# Side-chain choices in a minibinder for a DUF3795 protein

The target is a bacterial DUF3795 domain-containing protein.

Target sequence: MDIKDITQNIGYCGLVCKLCHEADKCAGCKSENNCCGRHLSENGCFQFDCCVKNGINGCWECEDGPCDKDMFSEHHDVRNRTFVKVAKNEGIEKLAEYVLKNQKNGIMYGWNKDYDNLGNEKAVIDLLHNGLNSKYAK

Starting binder, the first reference: QKERERVAQKLFQKNMRAFVREADSRFGKLDKPTYAKINRAFRRAHAEFLRQNPDATAEQVDELLKQQAAYHLALLKQ

In silico complex, binder last:
């Protein structure tokens, strides 16, 4: 798994779909058979629809983003919009580099894993940047 | 190579946004699956053009995307 595998499979909303708990069943929202649960939900996925209409590869390419809608609202873990912020400020390749380096060191991406429940964007950014040297790495 | 990719993506974004504005103006809001299908068609045409034309100028890429927009607007009228 390399940087390109990660970046090509990051969903419109910034989820790292290659490392998702559903990766065995779902090729992500950019695949022809998008089976993302958010896309299939009653109201669909705001981030998907917005990115499609704006012709962008993901929310990190939005000039005004990250927003506070749907995936990025207070009803979801702060890591979701934080990953988009890092990708926007530093590039999607740099985000992938941080995630892969941390994964090799046992700092795991995914639902209810090491980036979840940190409570604030600064903590998520610190963990991304510093990995094992972060006070949030445990 | 990276600069060429950035310019190509900016042109894609510009033309996709312009298409959506024009389609909404002419036909009212289309359903979400229709925009998703057209987005995929734009992406395929754009990627194929760039692969076949590695020396394409920004103007040539922009013209390809404008032709795609016109084609899909004509199809929507039917």
């Amino acid at each position: 798994m390399d940087i390109k595998d990660i970046t090509q499979n990051i969903g419109y909303c910034g989820l790292v779909c290659k490392l998702c708990h559903e990766a065995d069943k779902c090729a992500g929202c950019k695949s022809e058979n998008n089976c993302c649960g958010r896309h299939l939900s009653e109201n669909g996925c705001f981030q998907f629809d917005c990115c499609v209409k704006n012709g962008i590869n993901g929310c990190w390419e939005c000039e005004d983003g990250p927003c506070d809608k749907d995936m990025f609202s207070e009803h979801h873990d702060v890591r979701n919009r934080t990953f988009v912020k890092v990708a926007k400020n530093e590039g999607i390749e740099k985000l992938a580099e941080y995630v892969l380096k941390n994964q090799k060191n046992g700092i795991m991406y995914g639902w209810n894993k090491d980036y979840d429940n940190l409570g604030n964007e600064k903590a998520v950014i610190d963990l991304l940047h510093n990995g094992l040297n972060s006070k949030y790495a445990k | 190579q990276k600069e060429r990719e950035r310019v190509a993506q900016k042109l894609f974004q510009k033309n996709m946004r312009a298409f959506v504005r024009e389609a909404d103006s002419r036909f009212g809001k289309l359903d979400k699956p229709t925009y998703a299908k057209i987005n995929r068609a734009f992406r395929r045409a754009h990627a194929e053009f760039l692969r076949q034309n590695p020396d394409a100028t920004a103007e040539q890429v922009d013209e390809l995307l404008k032709q795609q927009a016109a084609y899909h607007l004509a199809l929507l009228k039917q």

All structures here are computed models, and the binding outcomes are predictions drawn from them, not measurements.

## Candidate 1

Does R43→M improve recognition of the target?

No, predicted recognition worsens. R43, on the binder's second helix, hydrogen-bonds to target N57 and the backbone of target I56. Methionine lacks its donor groups, which may be why the candidate finds no reliable binding position.

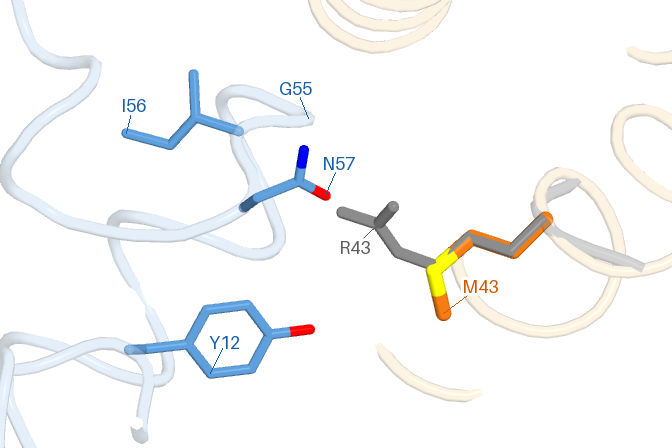
R43→M overlaid on the reference pose, with the old side chain gray, the new one orange, and target Y12, G55, I56 and N57 blue. In every panel, a dashed line is a polar contact in that particular model; the discussion ignores those that don't recur across predictions.

## Candidate 2

Should N39→E go into affinity maturation?

No; it is predicted to undermine binding severely. Binder N39, on helix 2, rests against target V52 and hydrogen-bonds to its backbone. With glutamate, the placement becomes uncertain, perhaps because a carboxylate cannot donate a hydrogen bond and is costly to bury.

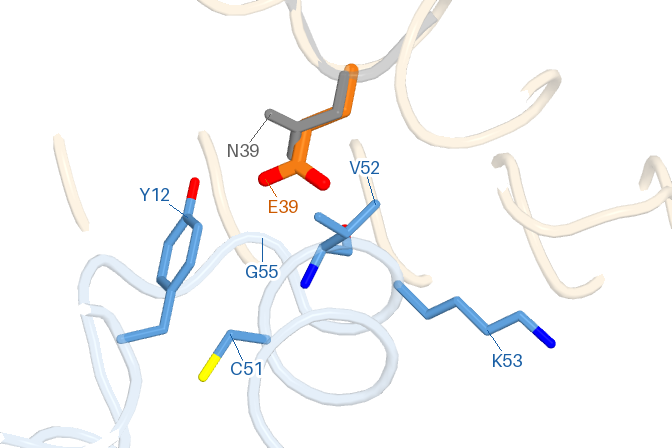
N39→E overlaid on the reference pose, near target C51, V52 and K53.

## Candidate 3

Does F12→N make the binder weaker or stronger?

Much weaker, by prediction. Binder F12, on helix 1, lies against target G55, where the lack of a side chain exposes the backbone. Small, polar asparagine probably covers this surface poorly, and no dependable complex emerges.

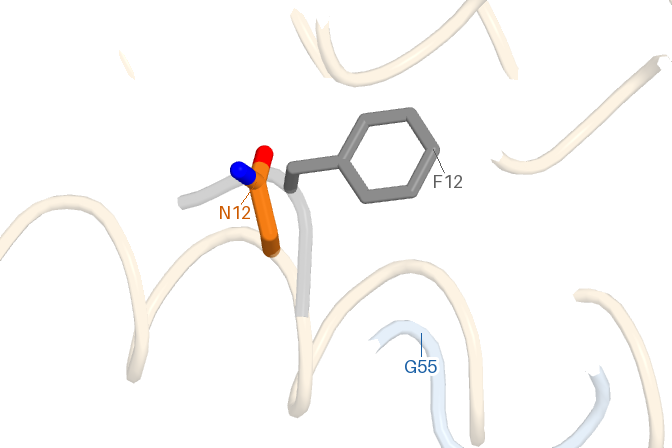
F12→N beside target G55.

## Candidate 4

What is the verdict on F12→W: tighter, looser or the same?

Far looser in the models, with no settled arrangement. Tryptophan is still aromatic but may be too bulky for the space over target G55. Both results at this position suggest that phenylalanine's size and shape matter.

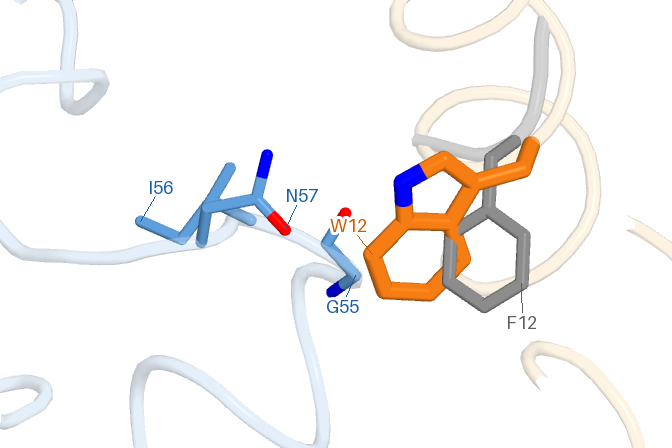
F12→W overlaid on the reference pose, near target G55, I56 and N57.

## Candidate 5

How does P33→N affect affinity?

Predicted affinity increases. Binder P33, on helix 2, has no lasting contact, whereas asparagine brushes target H39. Elsewhere, binder K10 gains a salt bridge to target E63. Replacing rigid proline may help the helix settle against the target. This candidate becomes the reference.

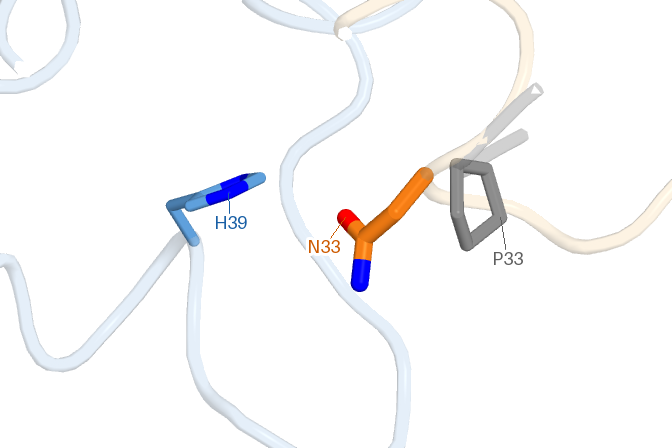
P33→N beside target H39.

## Candidate 6

Does Q9→R/M16→F/N39→R improve recognition?

No, modelled recognition worsens sharply. In the reference, binder Q9 and N39 hydrogen-bond to the target backbone at G55 and V52 respectively, and binder M16 leans on G55. Larger side chains may crowd this close approach, but the candidate cannot be placed reliably, and no single change can be blamed.

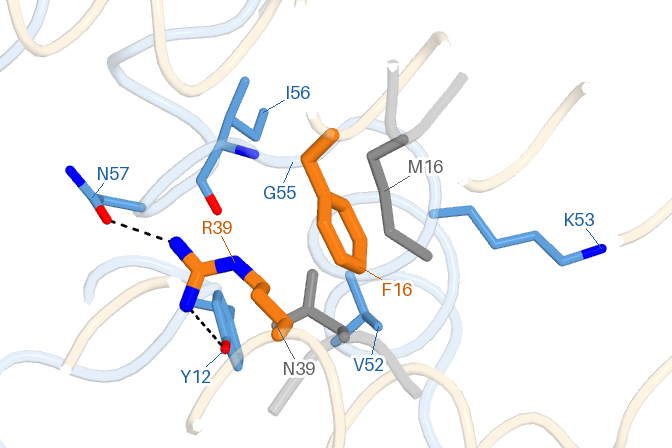
N39→R and M16→F near target V52, K53 and G55.

## Candidate 7

Does R17→Y/K32→V/A36→L belong in affinity maturation?

No; it is expected to weaken binding greatly, and its docking is unresolved. In the reference, binder R17 hydrogen-bonds to target N54, binder K32 grazes target G44 and D49, and binder A36 nestles against target F48 and V52. Leucine might overfill alanine's space, though the effects are not separable.

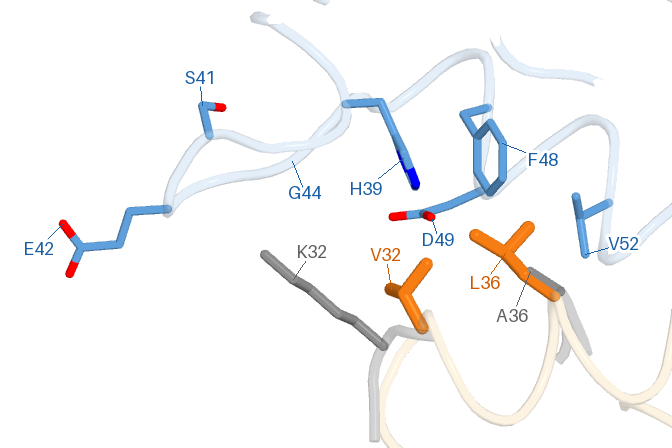
K32→V and A36→L overlaid on the reference pose, near target F48, D49 and V52.

## Candidate 8

Would M16→L/R17→H/R43→S give a weaker or a stronger binder?

A far weaker one is predicted, with no clear binding position. The original side chains meet target G55, N54, I56 and N57. Their shorter replacements may together lose hold of that stretch.

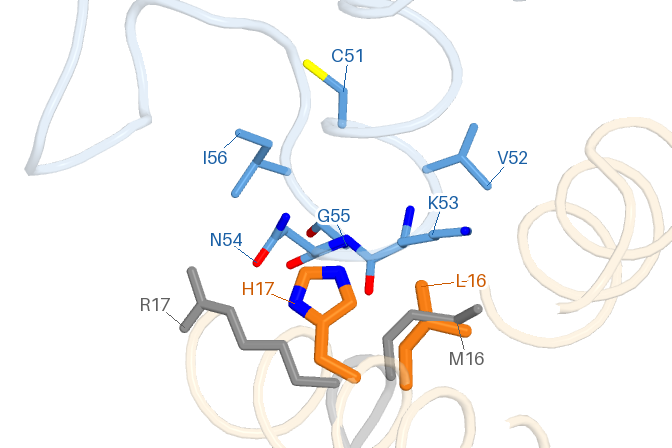
R17→H and M16→L overlaid on the reference pose, near target N54, G55 and I56.

## Candidate 9

Is binding tighter, looser or the same with V20→D?

Much looser, as computed. Binder V20, on helix 1, sits against target K53. Aspartate could in principle pair with lysine, yet no convincing complex forms. The contact probably relies on lysine's hydrocarbon stem, which suits a nonpolar partner.

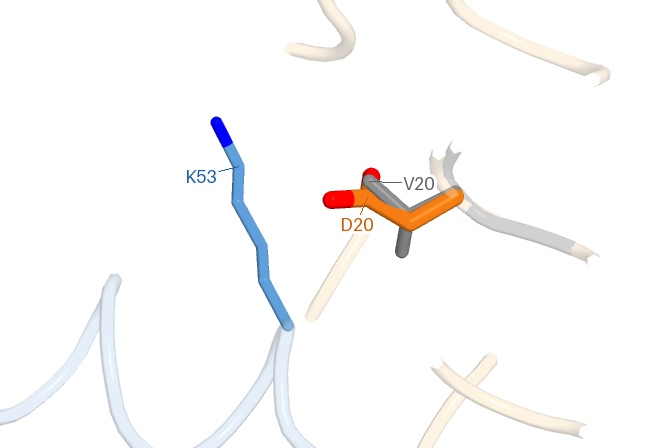
V20→D overlaid on the reference pose, beside target K53.

## Candidate 10

What does R17→E/K32→A/R43→A do to affinity?

Predicted affinity falls steeply, and the binder's placement is uncertain. The changes remove three positive charges, including the arginines that hydrogen-bond to target N54, I56 and N57. Lost bonds, altered charge or both could be responsible.

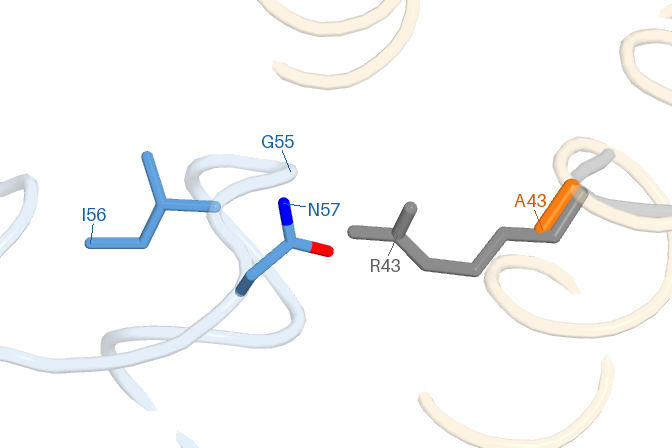
R43→A overlaid on the reference pose, near target G55, I56 and N57.

## Candidate 11

Does M16→N confer better recognition?

No, predicted recognition worsens. Asparagine keeps methionine's contact with target G55 and adds hydrogen bonds to the target backbone at V52 and K53. However, binder N39 loses its own bond to V52. The new bonds may not repay that loss and the cost of burying a polar group.

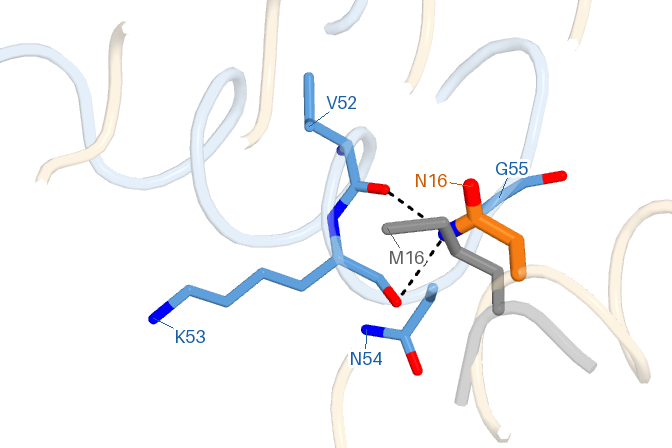
M16→N among target V52, K53, N54 and G55.

## Candidate 12

Should K32→L/N39→V/R43→F enter affinity maturation?

No; modelled binding suffers badly, with no trustworthy geometry. Valine and phenylalanine cannot supply the side-chain hydrogen bonds that binder N39 and R43 make to target V52, I56 and N57. That is a plausible cause, and leucine's own effect remains unknown.

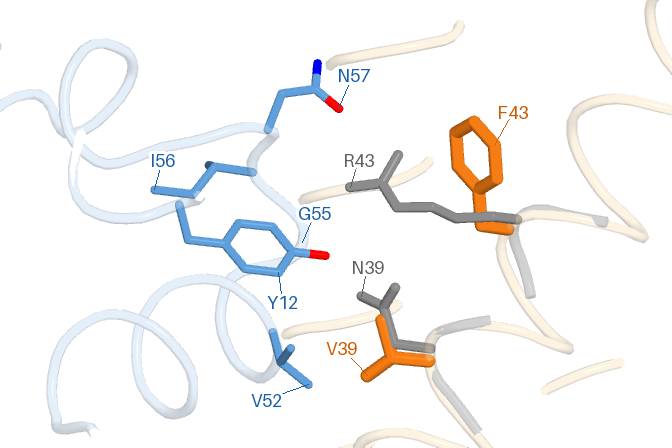
R43→F and N39→V overlaid on the reference pose, near target V52, I56 and N57.

## Candidate 13

Does R43→H leave the binder weaker or stronger?

Neither; it is predicted to be about equivalent. Histidine gives up arginine's hydrogen bonds to target I56 and N57 and only skims N57, so those bonds seem dispensable here. Its polarity may suit the site better than methionine does, though the two are tested on different references. R43 stays.

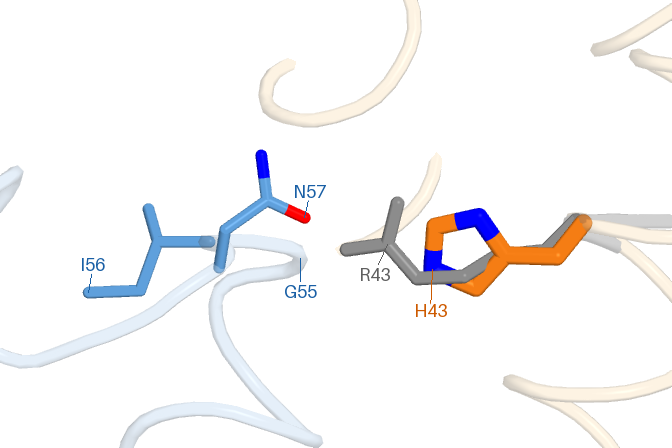
R43→H near target G55, I56 and N57.

## Candidate 14

What is the verdict on K32→I: tighter, looser or the same?

Far tighter, by prediction. On binder helix 2, lysine only grazes target G44 and D49, while isoleucine fits against target F48, D49, V52 and K53. Despite its charged residues, this patch apparently rewards nonpolar packing. The gain comes even though binder K10 loses its salt bridge and binder N39 its packing against target V52. This candidate becomes the reference.

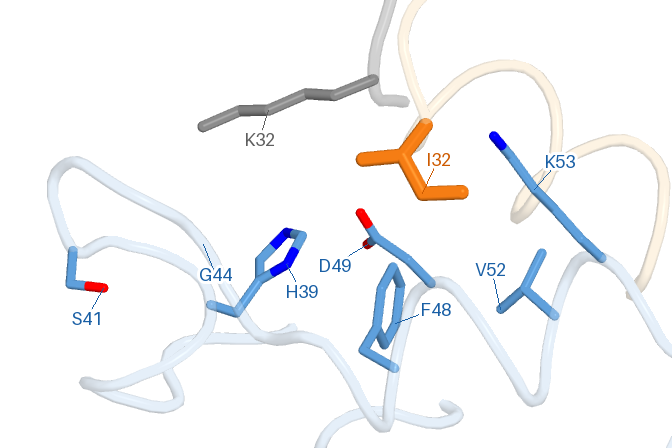
K32→I near target F48, D49, V52 and K53.

## Candidate 15

How does H46→L affect affinity?

There is no discernible predicted effect. Neither side chain at this helix 2 position holds a target contact. Binder Q9 gains a hydrogen bond to the backbone of target G55 without evident benefit, and H46 stays.

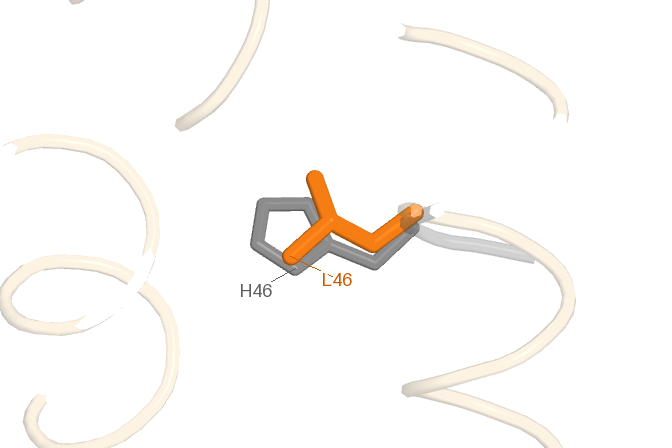
H46→L, with no target residue close enough to draw.

## Candidate 16

Does R17→Q/I32→R/R43→A improve recognition?

No, computed recognition worsens. Glutamine preserves the contacts with target N54. Binder R32 forms a salt bridge with target D49 and bonds to the backbone of target H39, but gives up isoleucine's packing against target F48, V52 and K53. Binder A43 loses arginine's hydrogen bonds. These losses may outweigh the new polar contacts, though other contacts shift too.

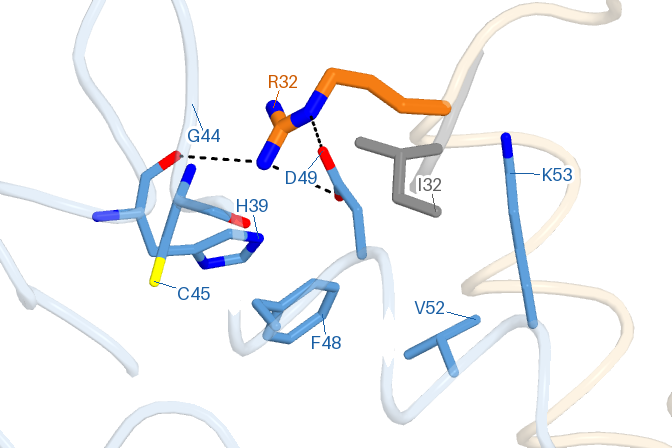
I32→R near target H39, F48, D49 and V52.

## Candidate 17

Should Q1→S/S25→G/K77→A go into affinity maturation?

Yes; it is predicted to boost binding. These positions lie at the binder's N-terminus, on helix 1 and on helix 3, and none keeps a target contact before or after. Binder K10 regains its salt bridge to target E63, but the contacts do not explain how the changes help. All three pass into the reference.

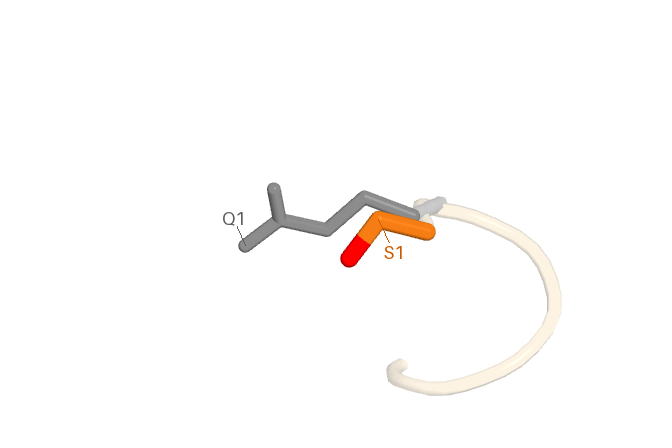
Q1→S, with no target residue close enough to draw.

## Candidate 18

Does V20→I/I32→H/Y35→I make the binder weaker or stronger?

Much weaker, the models predict. Binder positions 20 and 35 still press against target K53. Binder H32 hydrogen-bonds to target H39 and D49 and still meets F48, but no longer covers V52 or K53. Among other shifts, binder A36 also loses target V52. Thinner nonpolar coverage is a plausible cause, although no change is tested alone.

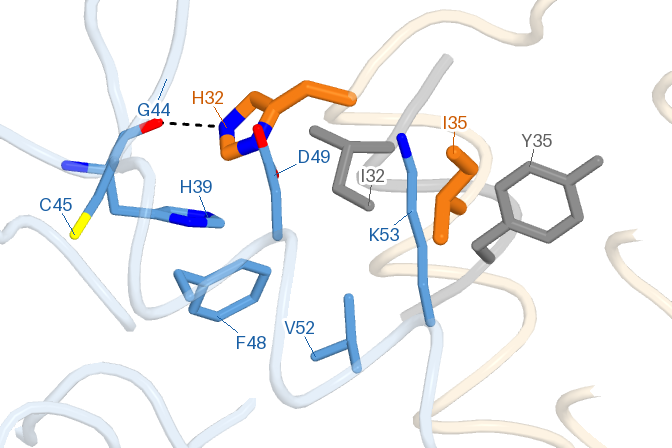
I32→H and Y35→I near target H39, F48, D49, V52 and K53.

## The resulting design

Candidate 17 is best overall. It carries Q1→S/S25→G/K32→I/P33→N/K77→A, has a confidently modelled interface, and is predicted to bind far better than the start.

Final sequence: SKERERVAQKLFQKNMRAFVREADGRFGKLDINTYAKINRAFRRAHAEFLRQNPDATAEQVDELLKQQAAYHLALLAQ

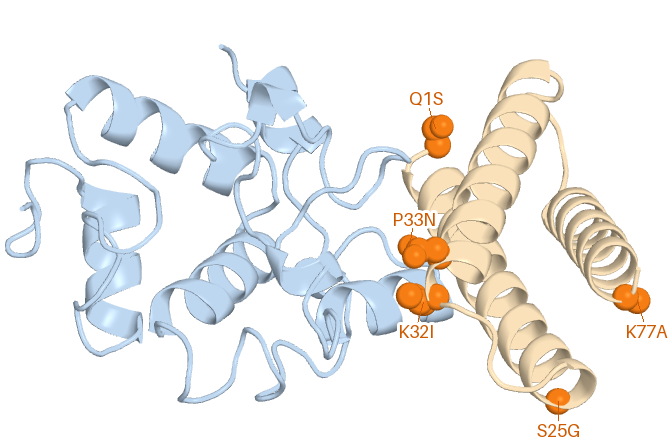
The final complex, with the target pale blue, the binder pale orange and the side chains that differ from the start as orange spheres.

On binder helix 2, the predictions favor nonpolar isoleucine at 32, covering target F48, D49, V52 and K53, with small A36 alongside. They prefer asparagine to proline at 33, beside target H39, and retain neutral N39 to bond with the backbone of target V52. At 43, polar arginine or histidine serves near target N57.

On binder helix 1, they favor nonpolar F12 and M16 over target G55, and V20 against target K53, which Y35 meets from helix 2. Binder Q9, K10, Q13 and R17 contact target E61, E63, I56 and N54 respectively, though none is varied alone.

The predictions argue against acidic residues at binder positions 20 and 39, asparagine at 12 or 16, tryptophan at 12 and methionine at 43. They also discourage trading nonpolar packing for extra hydrogen bonds or salt bridges.